The target is a bacterial replicative helicase loader/inhibitor. The site is a largely helical surface with an adjoining loop, where hydrophobic side chains lie among charged ones.

Target sequence: MEKKEVVSLLRYIVAAYPNFELTEERIQVWIDLLEDSSYVKTMEKLKQHCKIKKFPPSVAEIIVNETQKNIQMSKLKEWEEVARRDRELKNG

Starting binder, a nanobody: QVQLVESGGGLVQAGGSLRLSCAASGRKSFLIAAGWYRQAPGKQRELVAAIFVYEPLKYGDFVKGRFTISRGNAKNTVYLQMNSLSVEDTAVYYCAASSKLSGYFNPPNYEDYSYWGQGTQVTVSS

Modelled complex:
């Protein structure tokens, strides 16, 4: 997630939760923790959080790590394809 | 305590350019929200530009793409690049900022800012 996207996320939280204080330390931590997170998916989770919860979210409640999720799905698809090909060669 | 000091003002010919700087002093002076405002004699103070963290948020209608607000590499400095200046831009330019924010930042709402500079004069001659 780009810095400007993290700032947009934080601006949304400040608008939704009047007691959420924005500070330099909070901004820097959120930029660091959200480095690999999807902005679109994280914003979607944030909006759902705002509809249900009366307190601002922690990063953990809304983070979506697109890179790790995409890597895991790609590895699973590769392993499934190898396993399918092995079954065809042995049975086939 | 944060003190804002404007610099870069002065006399410039119409069509010319100036770059205003706003430097925050004091401990832990990162500017979460900042803006430039101007006031000409006999007129009300009006928004020139506002920035939220790293992103320009709003420009006054009179700016028409001529001015750009930005942050410096130093976390305590905000700039206003003013191009294609005209005599109507003659005013005292004020920097305003806050190092903390616990509500929605909505320029030109003056109550959003915790600190104001003393102003720097910009005079545009024809």
């Amino acid at each position: 997630m780009e810095k400007k996207e993290v700032v947009s996320l934080l601006r949304y939280i400040v608008a939704a939760y009047p007691n959420f204080e924005l500070t330099e330390e909070r901004i820097q931590v959120w930029i660091d923790l959200l480095e690999d997170s999807s902005y679109v998916k994280t914003m979607e989770k944030l909006k759902q959080h705002c509809k249900i919860k009366k307190f601002p979210p922690s990063v953990a409640e809304i983070i979506v790590n697109e890179t790790q999720k995409n890597i895991q799905m790609s590895k699973l698809k590769e392993w499934e394809e190898v396993a399918r090909r092995d079954r065809e060669l042995k049975n086939g | 305590q944060v003190q804002l000091v404007e610099s870069g003002g002065g006399l410039v010919q119409a069509g010319g350019s100036l770059r205003l700087s706003c430097a925050a002093s004091g401990r832990k002076s990162f500017l979460i929200a900042a803006g430039w405002y101007r006031q000409a004699p006999g007129k009300q103070r009006e928004l020139v530009a506002a920035i939220f963290v790293y992103e320009p948020l709003k420009y006054g209608d009179f700016v028409k793409g001529r001015f750009t607000i930005s942050r410096g590499n130093a976390k305590n400095t905000v700039y206003l690049q003013m191009n294609s200046l005209s005599v109507e831009d003659t005013a005292v330019y004020y920097c305003a900022a806050s190092s903390k924010l616990s509500g929605y930042f909505n320029p030109p709402n003056y109550e959003d800012y915790s600190y104001w500079g003393q102003g720097t004069q910009v005079t545009v001659s024809s």

Numbering runs sequentially along each chain, without an antibody scheme. All three binding loops, CDR1 to CDR3, touch the target. Each trial makes one or more swaps in the working design, the best binder so far. Every structure and binding effect here comes from computer prediction, and none is measured.

## Trial 1: L101Y and S102T

Which is predicted to bind more tightly, the starting design or its L101Y, S102T variant?

The variant, which becomes the working design. In CDR3, L101's backbone hydrogen bond with target L22 gives way to Y101 grazing target R11 and V14, while position 102 moves from target E21 to P18. The whole binder shifts: F30 gains target I27, I32 leaves target T23, and Y104 trades target A15 for Y12 and now hydrogen-bonds to target R11 through its backbone. The gain may reflect this new seating, and neither swap can be credited alone.

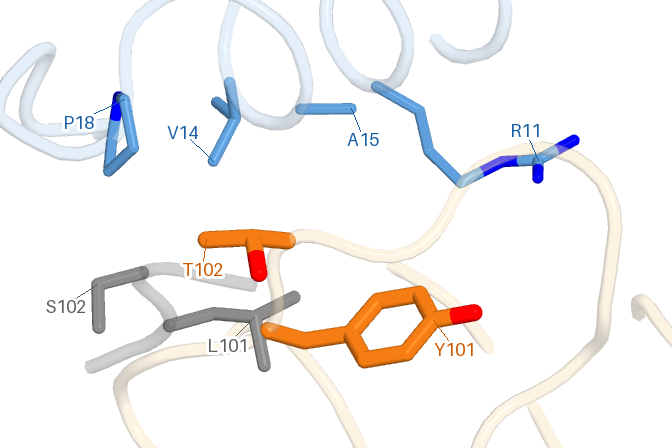
L101Y and S102T near target R11, V14, A15 and P18, with the old binder laid onto the new pose, old side chains gray, new ones orange and target residues blue. Only one of the repeated predictions is pictured each time, with dashes for its possible hydrogen bonds; the description keeps to bonds found in a majority of the models.

## Trial 2: F30G

Is the F30G variant worse at binding than the working design?

Yes, it is predicted to be far worse, and F30 stays. This CDR1 ring lies against target E24 and I27, and with glycine the binder cannot be placed reliably. Losing the side chain probably costs packing and may also loosen the loop.

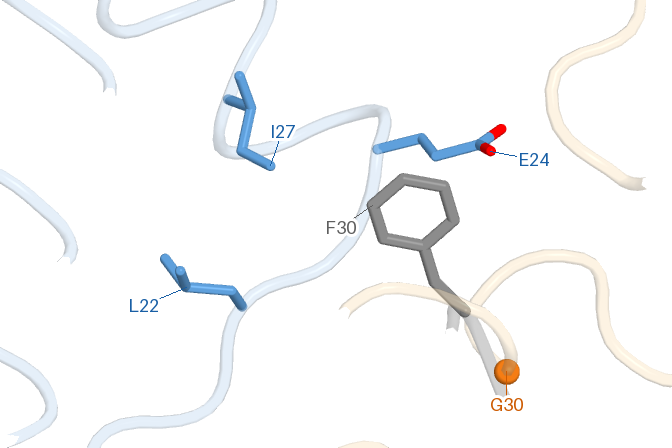
F30G beside target L22, E24 and I27.

## Trial 3: L57R and T102F

Do L57R and T102F make a better or a worse binder?

A far worse one, by prediction, so both are dropped. L57 in CDR2 rests on target R11, and T102 on target P18. The variant's placement is uncertain. Arginine could repel target R11, or phenylalanine could crowd the target's loop, but the pair does not separate these possibilities.

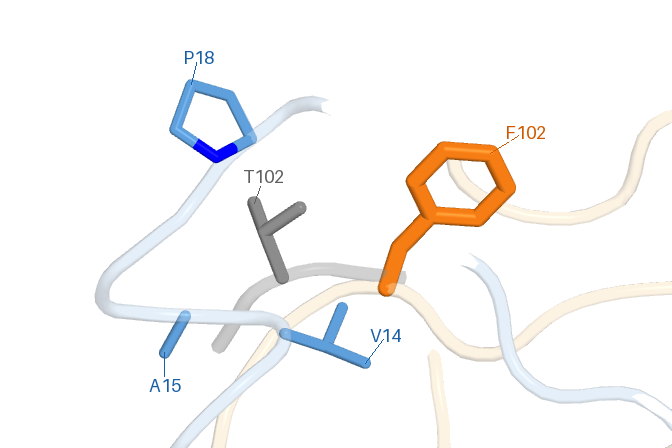
T102F beside target V14, A15 and P18.

## Trial 4: T102W

Does T102W strengthen the binder's hold?

No, predicted binding weakens, and T102 stays. Threonine sits against target P18, whereas tryptophan only brushes target A15. The much larger side chain makes less contact, which suggests that this spot suits a compact residue.

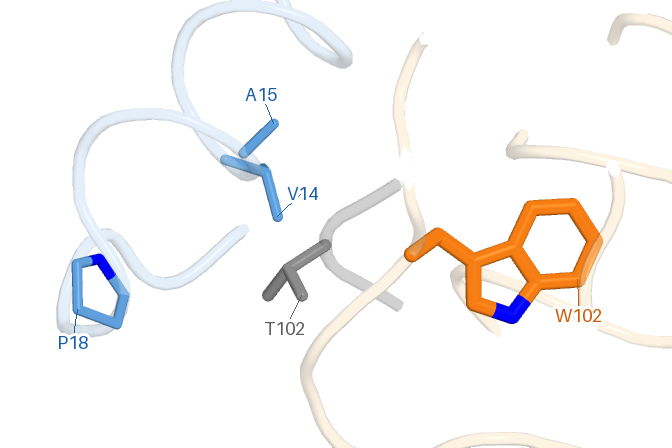
T102W near target V14, A15 and P18.

## Trial 5: F52L

True or false: the F52L variant and the working design bind about equally?

False; the variant is predicted to bind far worse and is set aside. F52 in CDR2 spans target V7, R11 and L22, and no dependable pose emerges with leucine. Hydrophobicity alone seems insufficient, perhaps because a flat ring can lie along arginine while also reaching the aliphatic side chains.

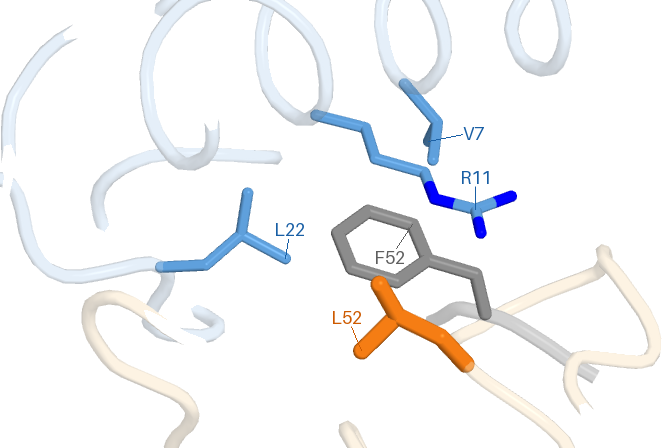
F52L among target V7, R11 and L22.

## Trial 6: Y54W and T102R

Would you expect Y54W with T102R to destabilise the complex?

Yes, the predicted loss is large, and neither is kept. Y54 in CDR2 skims target E24, I27 and Q28, while T102 meets target P18. Both replacements are bulkier, and their contacts are unresolved. A poor fit at 102 would echo T102W, though Y54W may contribute.

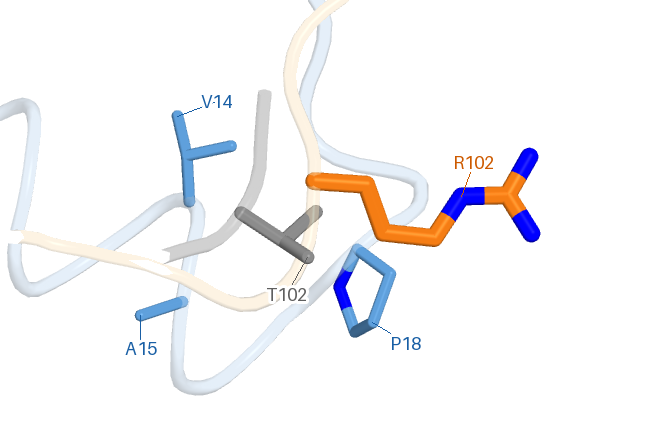
T102R near target V14, A15 and P18, with the variant laid onto the earlier design's pose.

## Trial 7: F52I

Between the F52I variant and the working design, which should bind more tightly?

The working design, by a wide predicted margin, so F52 remains. Its packing against target V7, R11 and L22 has no reliable counterpart in the variant. Isoleucine branches differently from leucine yet also fares badly, pointing again to the ring's shape.

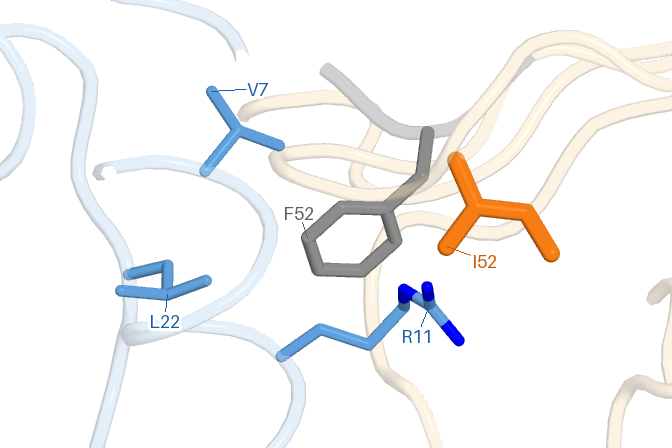
F52I among target V7, R11 and L22, with the variant overlaid on the earlier design's pose.

## Trial 8: F30K and F52E

Is binding worse with F30K and F52E?

Yes, far worse in the prediction, and both are discarded. F30 covers target E24 and I27, and F52 covers target V7, R11 and L22. Lysine might seem a partner for target E24, and glutamate for target R11, but no convincing arrangement results. Any charge pairing apparently cannot repay the lost aromatic packing.

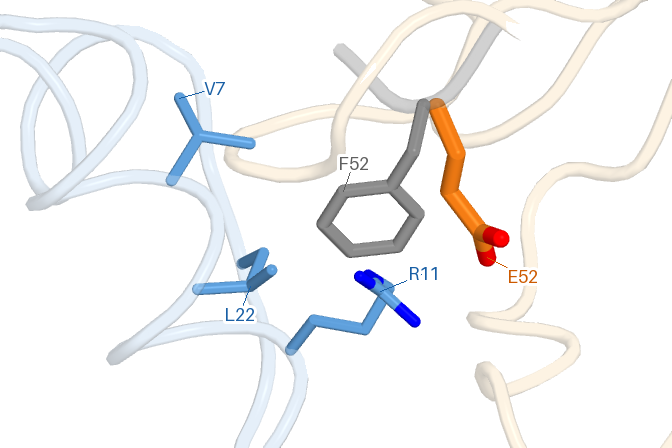
F52E near target V7, R11 and L22, with the variant laid onto the earlier design's pose.

## Trial 9: V53A and F105L

Would you judge the binder better or worse with V53A and F105L?

Much worse, as computed, so neither carries forward. V53 in CDR2 touches target V7 and I27, while F105 in CDR3 has no consistent target partner. The variant's position is unclear. Alanine may be too short for that hydrophobic patch, and F105 might support its own loop.

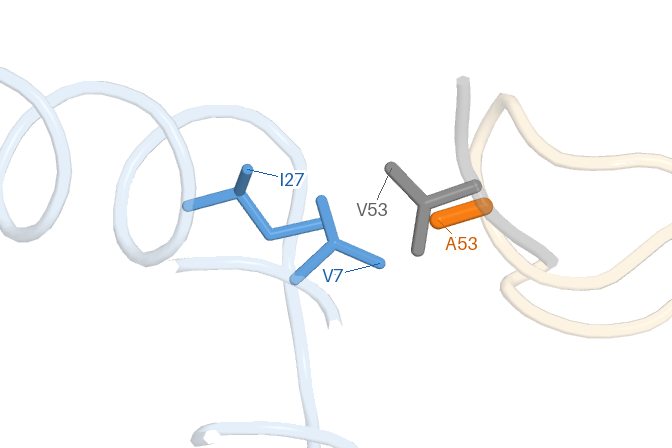
V53A beside target V7 and I27.

## Trial 10: F52L and Y104R

Does pairing F52L with Y104R tighten the grip?

No, modelled binding is weaker, and the pair is dropped. Beyond F52's contacts with target V7, R11 and L22, this puts at risk Y104's packing against target R11 and Y12. The loss is smaller than with F52L alone, so Y104R may compensate partly, but without a trustworthy pose the contacts cannot say how.

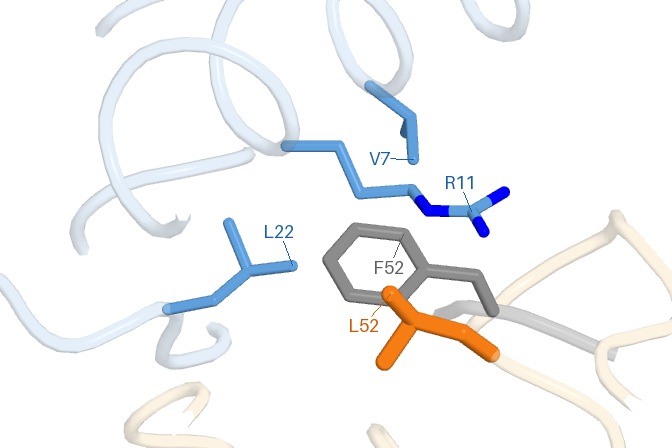
F52L next to target V7, R11 and L22.

## Trial 11: F52Y and T102V

Is it true that F52Y with T102V leaves binding about the same?

No, predicted binding is far worse, and both are rejected. The swaps look mild, yet the binder has no well-defined placement. Tyrosine adds a hydroxyl where F52 meets target V7, R11 and L22, and valine removes one near target P18. Burying a polar group could be costly, but either swap may be responsible.

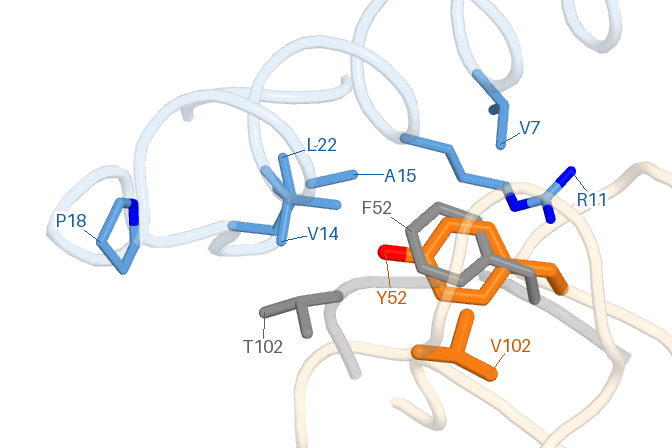
F52Y and T102V with target V7, R11, V14, A15, P18 and L22.

## Trial 12: E55R and F105T

Are E55R and F105T likely to destabilise the complex?

Yes, severely according to the prediction, and neither is retained. E55 in CDR2 lightly touches target K4 and V7, and F105 makes no lasting contact. The new contacts are uncertain. Arginine may be repelled by target K3, K4 and R11, though losing the F105 ring could also matter, as in trial 9.

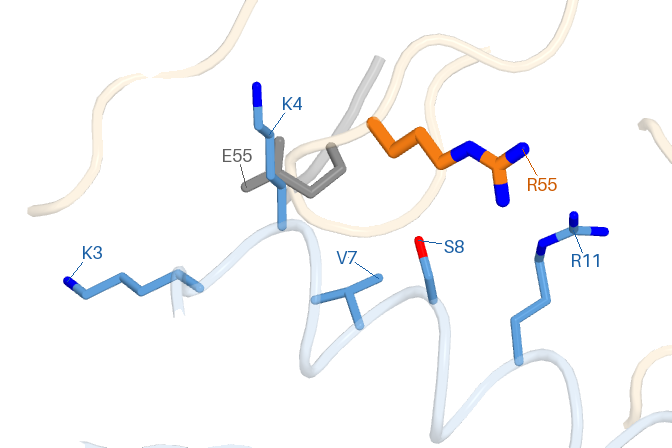
E55R near target K3, K4, V7, S8 and R11.

## Trial 13: I32M and E55D

Does the I32M, E55D variant bind less well than the working design?

Yes, it is predicted to be worse and is left behind. In CDR1, I32 contacts target L22, and methionine extends this to target T23 and I27. D55 exchanges glutamate's faint contact with target K4 and V7 for a salt bridge to target R11. These richer contacts do not explain the loss.

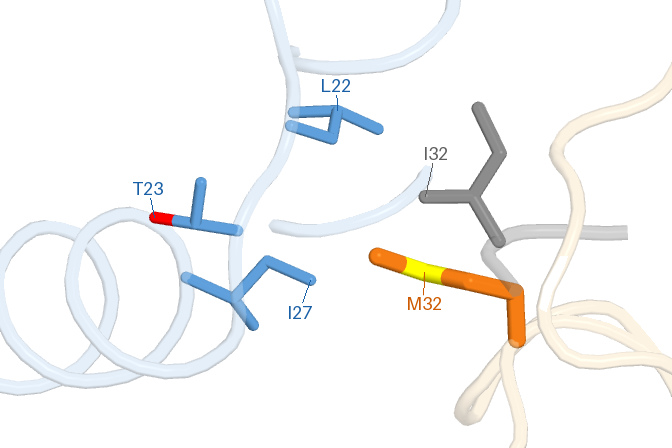
I32M beside target L22, T23 and I27.

## Trial 14: F52S and V53L

Do F52S and V53L improve the binder or impair it?

They impair predicted binding greatly, and both are dropped. F52 and V53 together cover target V7, R11, L22 and I27, but the variant finds no assured fit. Small, polar serine is a plausible cause given the other results at 52, although V53L is not tested alone.

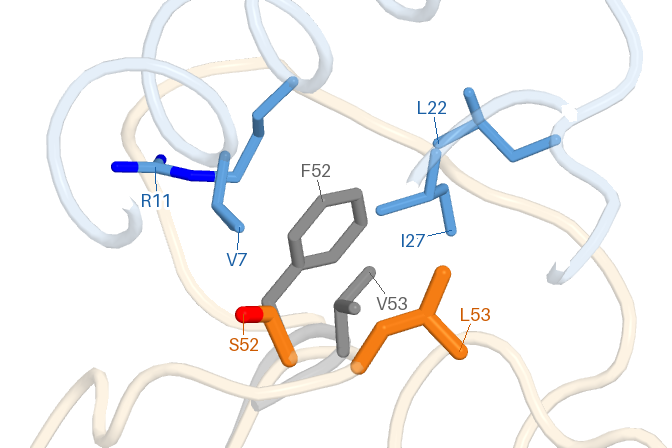
F52S and V53L near target V7, R11, L22 and I27, with the variant overlaid on the earlier design's pose.

## Trial 15: V53Y

Does V53Y give the binder a firmer hold?

Yes, predicted binding strengthens, and Y53 joins the working design. Tyrosine meets the same target residues as valine, V7 and I27, and its broader ring may cover them more fully. The gain comes even though F30 loses its packing against target I27, and T102 against target P18.

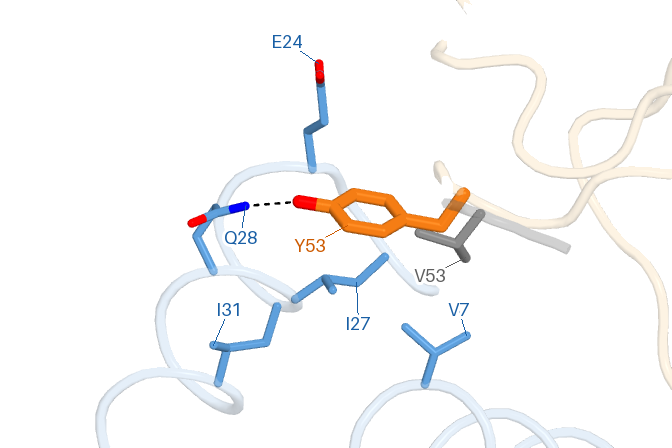
V53Y with target V7, E24, I27, Q28 and I31.

## Trial 16: Y54D and E55V

True or false: adding Y54D and E55V leaves binding about equal?

False; the variant is predicted to bind better and becomes the working design. Y54 only grazes target E24, whereas D54 sits against target K3 and forms a salt bridge with it. V55 keeps the packing that E55 now makes against target K4 and V7. The pair plausibly puts the negative charge where it finds a partner and a nonpolar group beside target V7, but their separate shares are unknown.

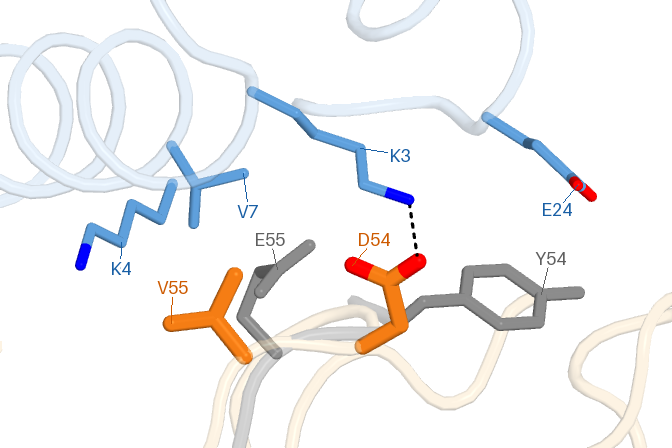
Y54D and E55V near target K3, K4, V7 and E24.

## Trial 17: F30Y and G103Y

Should F30Y with G103Y make the complex less stable?

Yes, it is predicted to be less stable, so neither is adopted. F30 now touches target T23 and E24, but Y30 keeps only the latter. In CDR3, G103 skims target R11 and A15, and Y103 only the former. Elsewhere I32 gains target I27 and Y104 gains packing against target S8, but K100 loses its hydrogen bond to the target P18 backbone and T102 leaves target V14. Those losses may outweigh the gains.

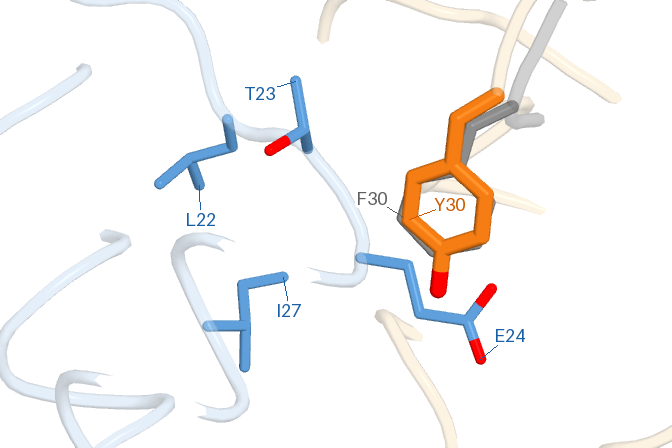
F30Y beside target L22, T23, E24 and I27.

## Which design comes out best?

The trial 16 design, carrying V53Y, Y54D, E55V, L101Y and S102T. It is predicted to bind far better than the start, with moderate confidence in its modelled interface.

Final sequence: QVQLVESGGGLVQAGGSLRLSCAASGRKSFLIAAGWYRQAPGKQRELVAAIFYDVPLKYGDFVKGRFTISRGNAKNTVYLQMNSLSVEDTAVYYCAASSKYTGYFNPPNYEDYSYWGQGTQVTVSS

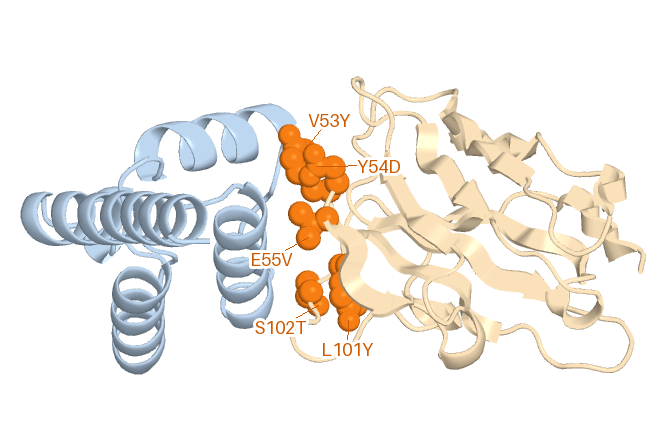
The whole final complex, with the target pale blue, the binder pale orange and side chains that differ from the start as orange spheres.

## What does this target want from a binder?

The predictions favor a hydrophobic core: phenylalanine at binder position 52 against target V7, R11 and L22, tyrosine at 53 against target I27, and phenylalanine at 30 against target T23 and E24. Alongside, binder I32 meets target L22 and binder L57 meets target R11. At the basic edge, they favor aspartate at 54, paired with target K3, together with valine at 55 against target K4 and V7.

In CDR3, the preferred combination is Y101 with a compact T102, which rests on target V14 and P18. Binder K100 hydrogen-bonds to the target's loop, while Y104 lies against target R11 and Y12 and hydrogen-bonds to target S8 and R11.

The predictions argue against replacing F52, stripping the side chain from position 30 or adding bulk at 102. Paired swaps also suggest, less firmly, avoiding arginine at 55 or 57, a smaller residue at 53 and the loss of F105.